# Mutating an antibody Fv against a bacterial restriction endonuclease domain-containing protein

Target, a restriction endonuclease domain-containing protein from bacteria: MEIAASIAPEICVEIISEGNTKKEMEIKKLLYLEAKAIEVWFCEESGTMRFFNQQGELKQSLLVPDFPKQVKR

Starting Fv, with heavy and light chains each numbered sequentially: VH: QVQLPESGPRLVKPSETLSLTCSVSGESISTENRAWTWIRQHPGKGLEWIGNITQTGRTYYSPSLKTRLTISIDTSKNQFYLRLNSATAADTAVYYCARGLAIEFGGRLLFFSIDVWGQGTTVTVSS VL: DIVMTQSPLSLPVTPGEPASISCRSSQSLLSSDGLTHLDWYLQKPGQSPQLLIYLASLLDSGVPDRFSGSGSGTYFTLKISRVEAEDVGVYYCMQSVQLPITFGQGTKVEIK

A model of the two together, with the target as the first chain:
């Protein structure tokens, strides 16, 4: 069973909206990493980017190290 | 702050339809990753899952109840409903509506956990 | 159907003591996603159930850290490191690996 595609992309990105709980975002992160995503990215409502891999939260993406920590939404 | 009061007749005659409403407050019933759920608890017994309806309208029903069971949603009223046809005394229970955190893929429920419960309403099926 | 079997069915405790509840499933609760879909719920006297633990070991928000969950495959344990009076009630395990979703029969924890 797969959440998105038959083979998860190396980077899975979630756009966080009003109504998303911290618990449901943690669950999505776990599902993506178990589906072999290398990094999971959350884009918060503020435009703040958070990056994760199997070891935990990263200060910046290891796959795309120049990706900004803040984006416009 | 999400609250899920149940409402409907507390007494149902045998062979009639048991009908309940869950009014969702504190968030939209159309919120992503939700399975709006009915659960019941027979007198002095444990919990039994009845079924759910997701925000996309997909239903999942307990096989033992499926032939009598309809769960539906009205997004304009922010409500979801339970209908259980041909009621018998075995349907006497406390009925809970509940919010499930749910993730679907390919018509299957990949994740489900019940994080908000209604207060419960007792329904008695008796002549 | 996956049958969920809890033990013990009744567990009298003294406040301050540890408590342990087990749940056994008739089939593995490990999904193809690599996660174990086992929840624990508490129904305090006169109240609706409330979620304590999901995915076998993750505490729901606001649940005190004296609660812990462990286990894999078909055998799971909920532990309370030091029981408090507010912890009395009926504890249920639940599986969501396959339909129908099923609960254990409950373990009643009460002060002796």
């Amino acid at each position: 069973m797969e959440i998105a595609a038959s083979i998860a992309p190396e980077i899975c990105v979630e756009i966080i909206s009003e109504g998303n709980t911290k618990k449901e975002m943690e669950i999505k992160k776990l599902l993506y990493l178990e589906a072999k995503a290398i990094e999971v990215w959350f884009c918060e409502e503020s435009g703040t980017m958070r990056f994760f891999n199997q070891q935990g939260e990263l200060k910046q993406s290891l796959l795309v190290p120049d990706f900004p920590k803040q984006v416009k939404r | 702050q999400v609250q899920l009061p149940e409402s409907g007749p507390r007494l149902v005659k045998p062979s009639e339809t048991l009908s309940l409403t869950c009014s969702v407050s504190g968030e939209s019933i159309s919120t992503e990753n939700r399975a709006w759920t009915w659960i019941r608890q027979h007198p002095g017994k444990g919990l039994e899952w009845i079924g759910n309806i997701t925000q996309t309208g997909r239903t999942y029903y307990s096989p033992s109840l499926k032939t009598r069971l309809t769960i539906s949603i009205d997004t304009s009223k922010n409500q979801f409903y339970l209908r259980l046809n041909s009621a018998t005394a075995a349907d006497t229970a406390v009925y809970y509506c509940a919010r499930g955190l749910a993730i679907e893929f390919g018509g299957r429920l990949l994740f489900f956990s019940i994080d908000v419960w209604g207060q419960g309403t007792t329904v008695t099926v008796s002549s | 159907d996956i049958v969920m079997t809890q033990s013990p069915l009744s567990l009298p405790v003294t406040p301050g003591e540890p408590a342990s509840i087990s749940c056994r499933s008739s089939q593995s609760l490990l999904s193809s996603d690599g996660l174990t879909h086992l929840d624990w719920y508490l129904q305090k006297p006169g109240q609706s159930p409330q979620l304590l633990i999901y995915l076998a070991s993750l505490l729901d928000s606001g649940v005190p850290d004296r609660f812990s969950g462990s286990g894999s495959g078909t055998y799971f344990t909920l532990k309370i490191s030091r029981v408090e009076a507010e912890d009395v009630g009926v504890y249920y395990c639940m599986q969501s690996v396959q339909l129908p979703i099923t609960f254990g029969q409950g373990t009643k924890v009460e002060i002796k």

All structures and outcomes here are computed predictions, and no binding was measured.

## Round 1

Problem: With the starting Fv as the template, what does light p.Asp33Lys in CDR-L1 do?

Solution: It is predicted to be tolerated but brings no gain, so the template stays. Neither version is placed reliably on the target, so the charge reversal cannot be read through contacts.

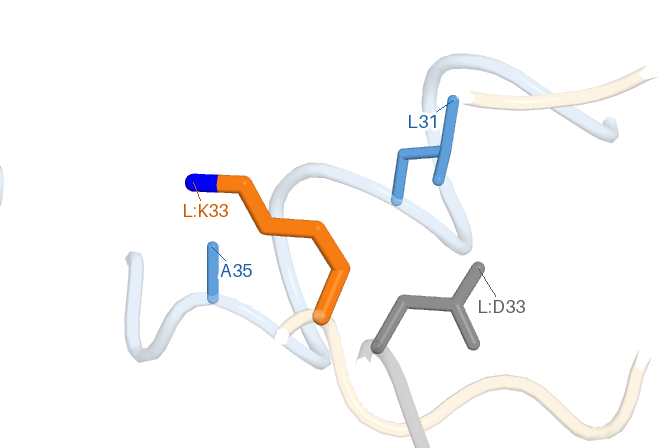
Light p.Asp33Lys, with the old side chain gray, the new one orange, and target Leu31 and Ala35 blue. The close-ups each come from a single predicted structure, whose polar contacts are dashed; the discussion ignores those that don't recur across predictions.

## Round 2

Problem: How does heavy p.Leu101Val in CDR-H3 fare?

Solution: Predicted affinity is lower. Valine is shorter and branches nearer the backbone, which might cost hydrophobic reach, but there is no dependable binding geometry to confirm this.

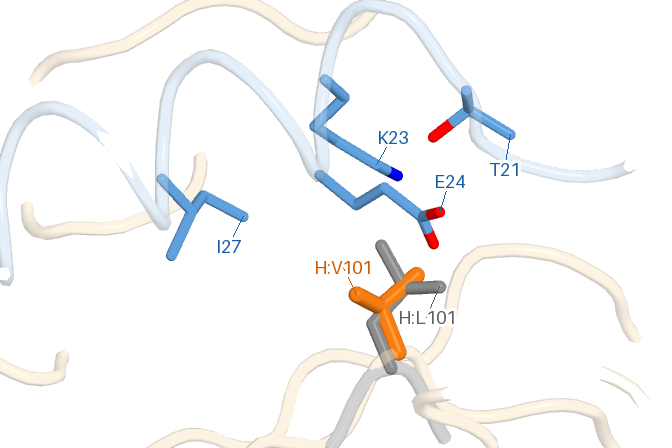
Heavy p.Leu101Val with target Thr21, Lys23, Glu24 and Ile27.

## Round 3

Problem: What follows from heavy p.Arg108Lys / light p.Asp60Asn, in CDR-H3 and CDR-L2?

Solution: The pair is predicted to be damaging. One mutation keeps a positive charge and the other removes a negative one. They arrive together and the docking is uncertain, so neither can be blamed alone.

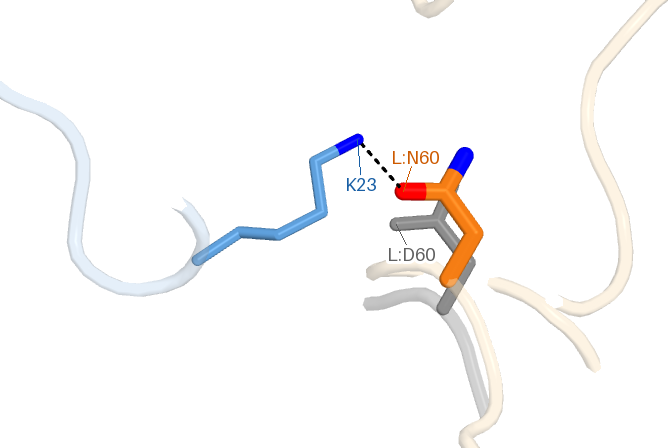
Light p.Asp60Asn with target Lys23.

## Round 4

Problem: What happens when CDR-H3 and CDR-L1 each exchange a leucine, in heavy p.Leu110Asp / light p.Leu35Trp?

Solution: This is predicted to destabilize the complex. The new charge or the bulky ring could be responsible, but the interface is too poorly defined to say.

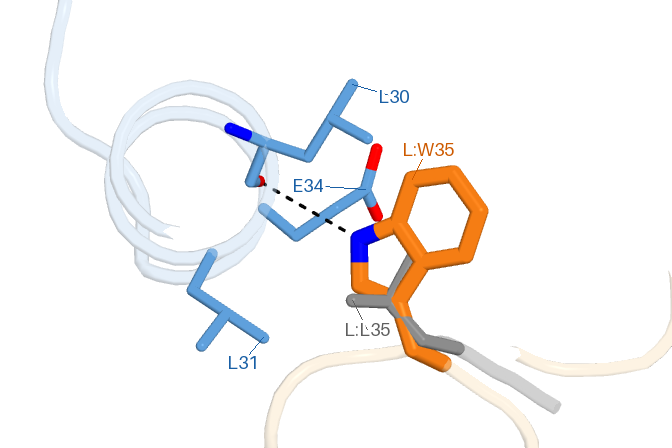
Light p.Leu35Trp with target Leu30, Leu31 and Glu34.

## Round 5

Problem: What is the effect of heavy p.Arg58Ser in CDR-H2?

Solution: Predicted affinity is about the same, and the mutation is not kept. Trading a long cation for a small polar group leaves the Fv's placement unresolved.

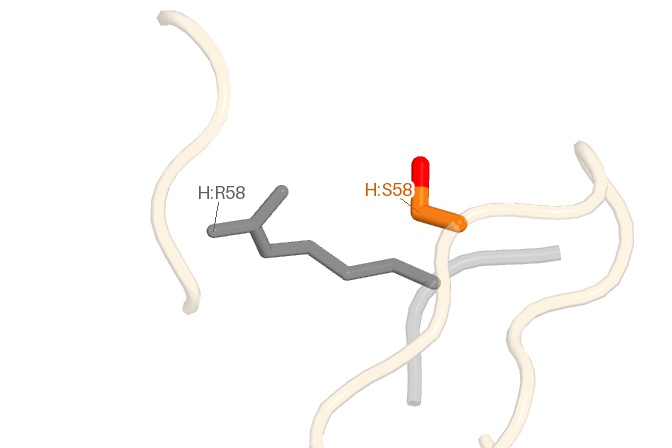
Heavy p.Arg58Ser, with no target residue near enough to draw.

## Round 6

Problem: How does heavy p.Leu101Ile compare with the template?

Solution: It is predicted to be harmless, though no better. Isoleucine branches like valine but retains leucine's size, so size may matter more than branching here. No trustworthy contacts support that inference.

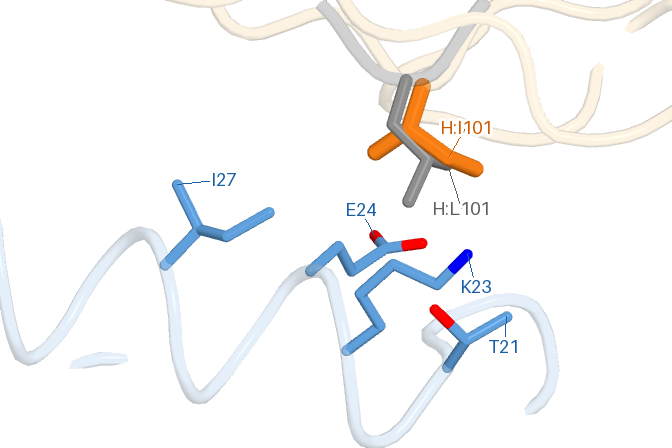
Heavy p.Leu101Ile with target Thr21, Lys23, Glu24 and Ile27.

## Round 7

Problem: What do two CDR-H3 mutations, heavy p.Leu101Met / heavy p.Arg108Tyr, do together?

Solution: They are predicted to be harmful. A branched side chain becomes linear and a cation becomes aromatic, but without a settled binding mode the cause stays open.

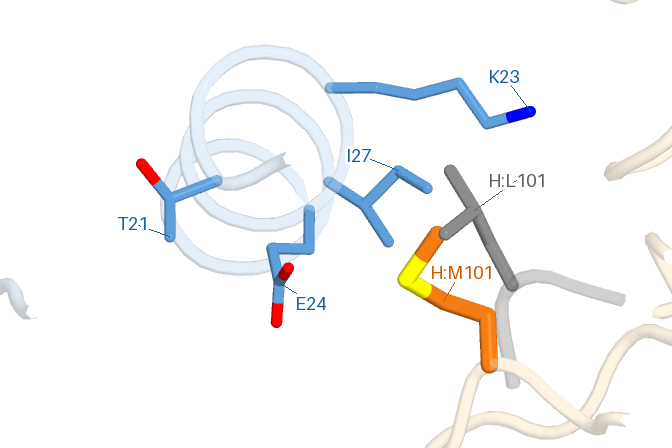
Heavy p.Leu101Met with target Thr21, Lys23, Glu24 and Ile27.

## Round 8

Problem: What comes of light p.Thr36Ile in CDR-L1?

Solution: The mutation is predicted to be tolerated, without earning a place in the template. Isoleucine keeps threonine's branching and drops its hydroxyl, and the docking remains uncertain.

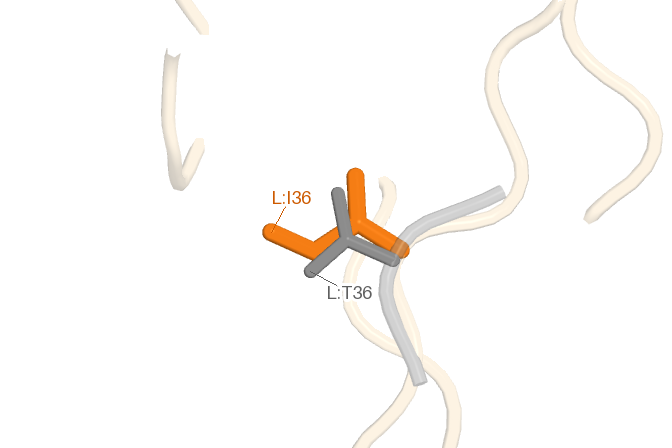
Light p.Thr36Ile, with no target residue near enough to draw.

## Round 9

Problem: Still on the starting Fv, how does light p.Leu35Lys fare?

Solution: It is predicted to be damaging. This CDR-L1 position may prefer a hydrophobic side chain to a charged one, although neither model offers reliable contacts.

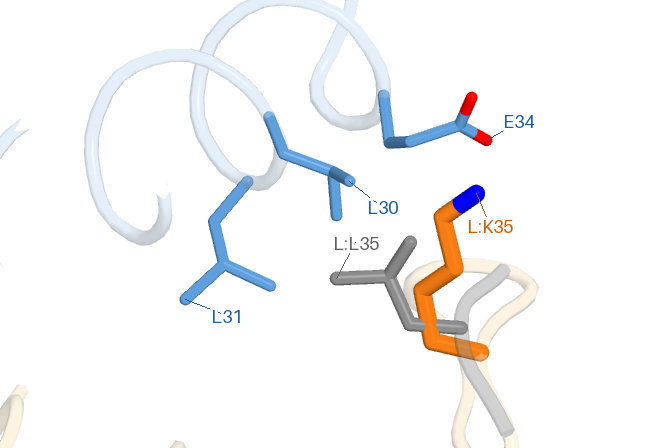
Light p.Leu35Lys with target Leu30, Leu31 and Glu34.

## Round 10

Problem: What does light p.Asp33Glu in CDR-L1 do?

Solution: Predicted affinity is higher, and this variant becomes the template. The Fv now takes a credible position, with light Glu33 just grazing target Glu34. A faint contact between two acids does not explain the gain. Since lysine made no difference, the benefit may come from holding a negative charge one carbon farther out.

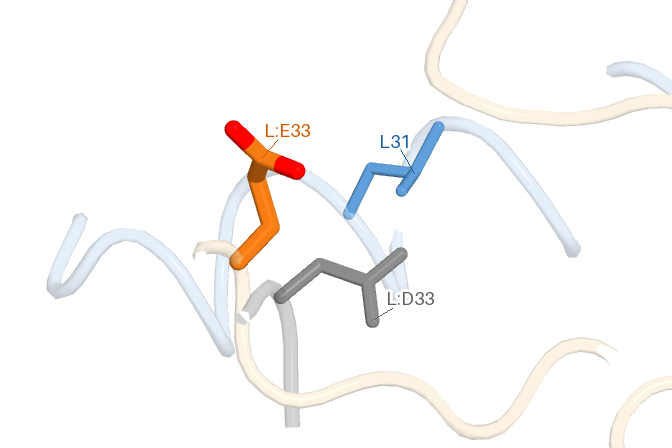
Light p.Asp33Glu with target Leu31.

## Round 11

Problem: What follows from adding heavy p.Tyr60Phe / light p.Ala56Val, in CDR-H2 and CDR-L2?

Solution: The pair is predicted to be harmless, and the template is unchanged. Neither position touches the target consistently before or after, which may be why losing a hydroxyl and adding two methyl groups matter little.

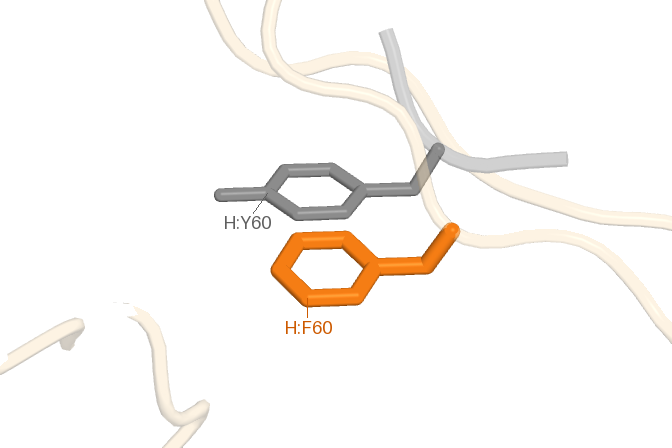
Heavy p.Tyr60Phe, with no target residue near enough to draw.

## Round 12

Problem: What follows from adding heavy p.Tyr60Phe / heavy p.Ser113Gly, in CDR-H2 and CDR-H3?

Solution: This pair is predicted to be strongly advantageous, and both mutations join the template. Neither position makes a lasting target contact in either version, yet CDR-H3 repacks. Heavy Phe105 gains contact with target Leu31 and Ala35, while heavy Ile103 leaves target Leu31. Heavy Phe112 replaces heavy Phe111 against target Ile27.

Glycine allows backbone angles that serine disfavors, so it may let the loop seat these rings on the target's helix. Heavy p.Tyr60Phe brought no gain in its previous pairing, which fits that reading, but the glycine is not tested alone and the credit stays with the pair.

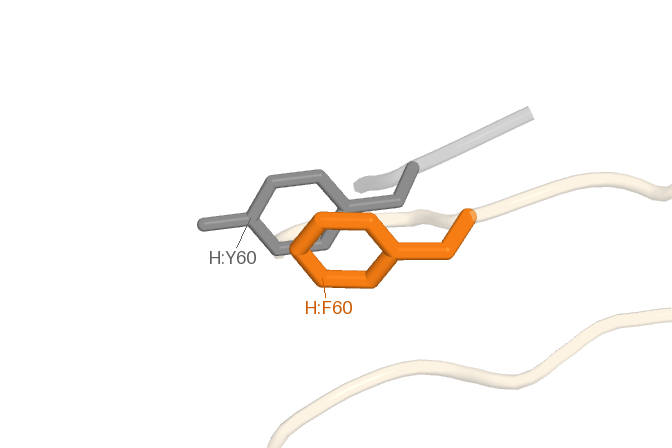
Heavy p.Tyr60Phe, with no target residue within drawing range.

## Round 13

Problem: How does heavy p.Phe105Leu in CDR-H3 affect the template?

Solution: It is predicted to destabilize the complex. Phenylalanine lies against target Met1, Leu31, Tyr32 and Ala35, whereas leucine reaches only target Leu31. Both are hydrophobic, so this patch appears to need the breadth of the ring.

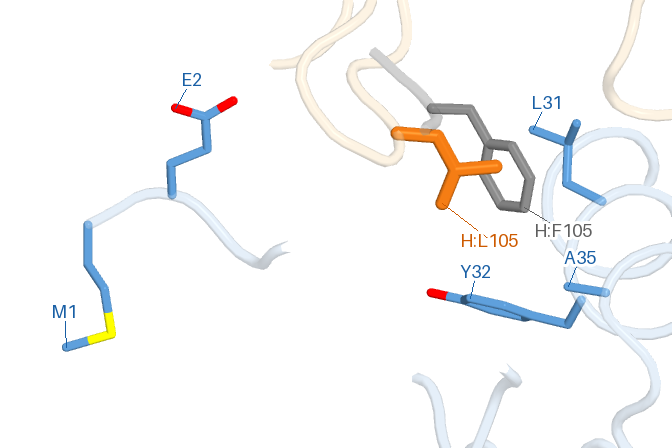
Heavy p.Phe105Leu with target Met1, Glu2, Leu31, Tyr32 and Ala35.

## Round 14

Problem: What happens with heavy p.Phe105Ser / light p.Leu35Phe?

Solution: Predicted affinity is far lower, and the Fv no longer docks convincingly. Small, polar serine is unlikely to cover the patch that heavy Phe105 occupied. A ring may also crowd the spot where light Leu35 rested on target Leu30 and Leu31. The two effects cannot be separated.

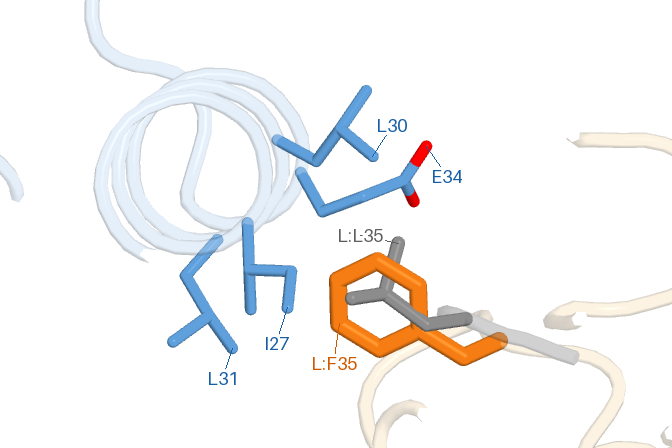
Light p.Leu35Phe with target Ile27, Leu30, Leu31 and Glu34.

## Round 15

Problem: How does heavy p.Leu101Phe / heavy p.Leu110Ile in CDR-H3 fare?

Solution: The combination is predicted to be harmful. Heavy Phe101 meets target Lys23 and Glu24, as leucine did. Heavy Ile110 only brushes target Leu31, where leucine packed, and heavy Phe112 picks up contact with that residue. Looser packing at heavy position 110 is a plausible cause, though extra bulk at heavy position 101 may contribute.

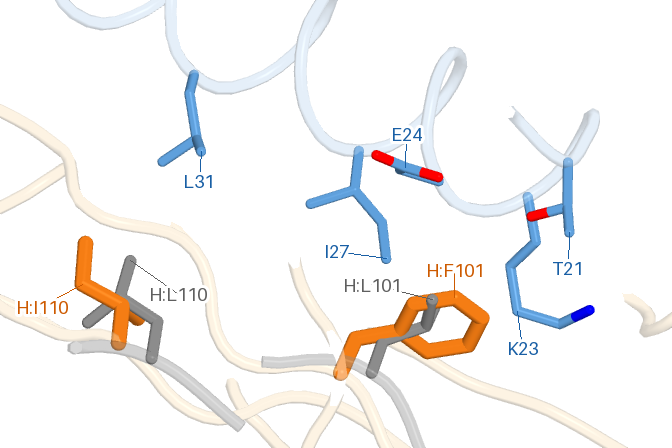
Heavy p.Leu101Phe / heavy p.Leu110Ile with target Thr21, Lys23, Glu24, Ile27 and Leu31.

## Round 16

Problem: What comes of heavy p.Asp115Lys / light p.Asp60Glu, in CDR-H3 and CDR-L2?

Solution: These mutations are predicted to be severely damaging. In the template, both aspartates form salt bridges with target Lys23, and heavy Asp115 also packs against it. The variant docks differently, with heavy Lys115 bridging to target Glu34 and light Glu60 close to that same negative charge. Placing a cation beside target Lys23 probably disfavors the original arrangement, but neither mutation is tested alone.

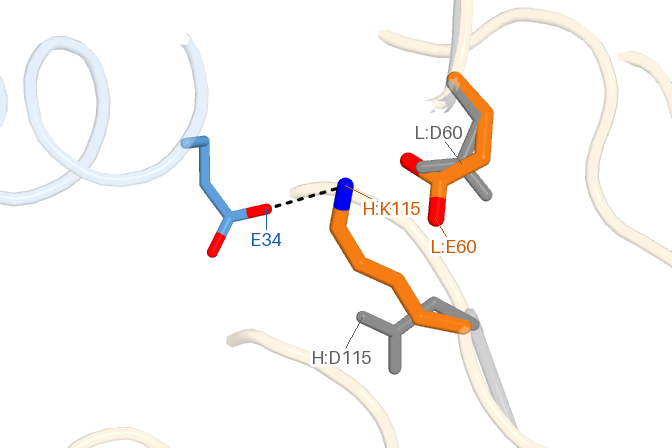
Heavy p.Asp115Lys / light p.Asp60Glu with target Glu34, the old binder laid onto the new pose.

## Round 17

Problem: What is the effect of heavy p.Phe112Ile in CDR-H3?

Solution: Predicted affinity is lower. Isoleucine still contacts target Ile27, but light Leu35 loses its packing with target Leu30, as does light Leu51 with target Lys23. The larger ring may therefore help position the light chain.

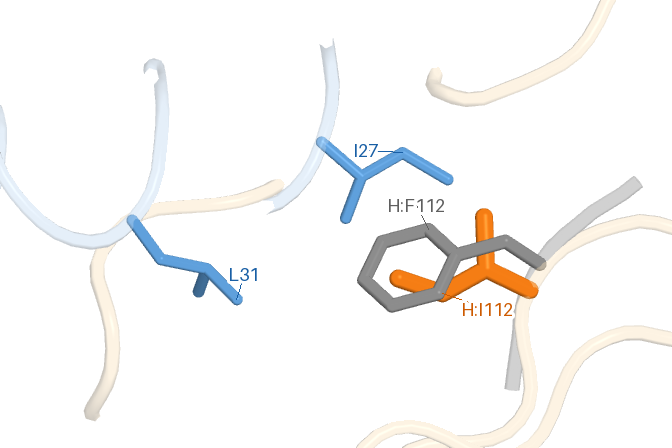
Heavy p.Phe112Ile with target Ile27 and Leu31.

## The resulting design

The best design is the template from round 12, carrying light p.Asp33Glu / heavy p.Tyr60Phe / heavy p.Ser113Gly. Its predicted affinity is far higher than the starting Fv's, and its interface is modelled with moderate confidence.

Final Fv: VH: QVQLPESGPRLVKPSETLSLTCSVSGESISTENRAWTWIRQHPGKGLEWIGNITQTGRTFYSPSLKTRLTISIDTSKNQFYLRLNSATAADTAVYYCARGLAIEFGGRLLFFGIDVWGQGTTVTVSS VL: DIVMTQSPLSLPVTPGEPASISCRSSQSLLSSEGLTHLDWYLQKPGQSPQLLIYLASLLDSGVPDRFSGSGSGTYFTLKISRVEAEDVGVYYCMQSVQLPITFGQGTKVEIK

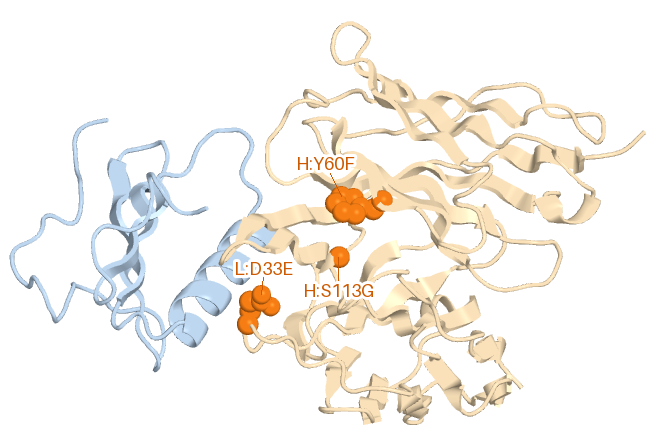
The final complex, with the target pale blue, the binder pale orange and side chains that differ from the start as orange spheres.

## What this target wants

The predictions favor hydrophobic cover for the helical surface formed by target Ile27, Leu30, Leu31, Tyr32 and Ala35. Aromatic heavy Phe105 and Phe112 each outperform a smaller aliphatic replacement. Heavy Ile103, heavy Leu110 and light Leu35 add aliphatic packing, and light Glu33 rests on target Leu31.

They also favor complementary charges beside that patch. Heavy Asp115 and light Asp60 pair with target Lys23, which light Leu51 and Tyr54 flank from the framework. A leucine-sized side chain at heavy position 101 lies against target Lys23 and Glu24. Target Glu24 also takes a salt bridge from heavy Arg34 and a hydrogen bond from heavy Asn33, though no round tests those two.

Away from the contacts, the predictions favor keeping heavy Gly113 together with heavy Phe60. They argue against shrinking heavy Phe105, Phe112 or Leu101, putting lysine at light position 35, and disturbing the aspartate pair around target Lys23.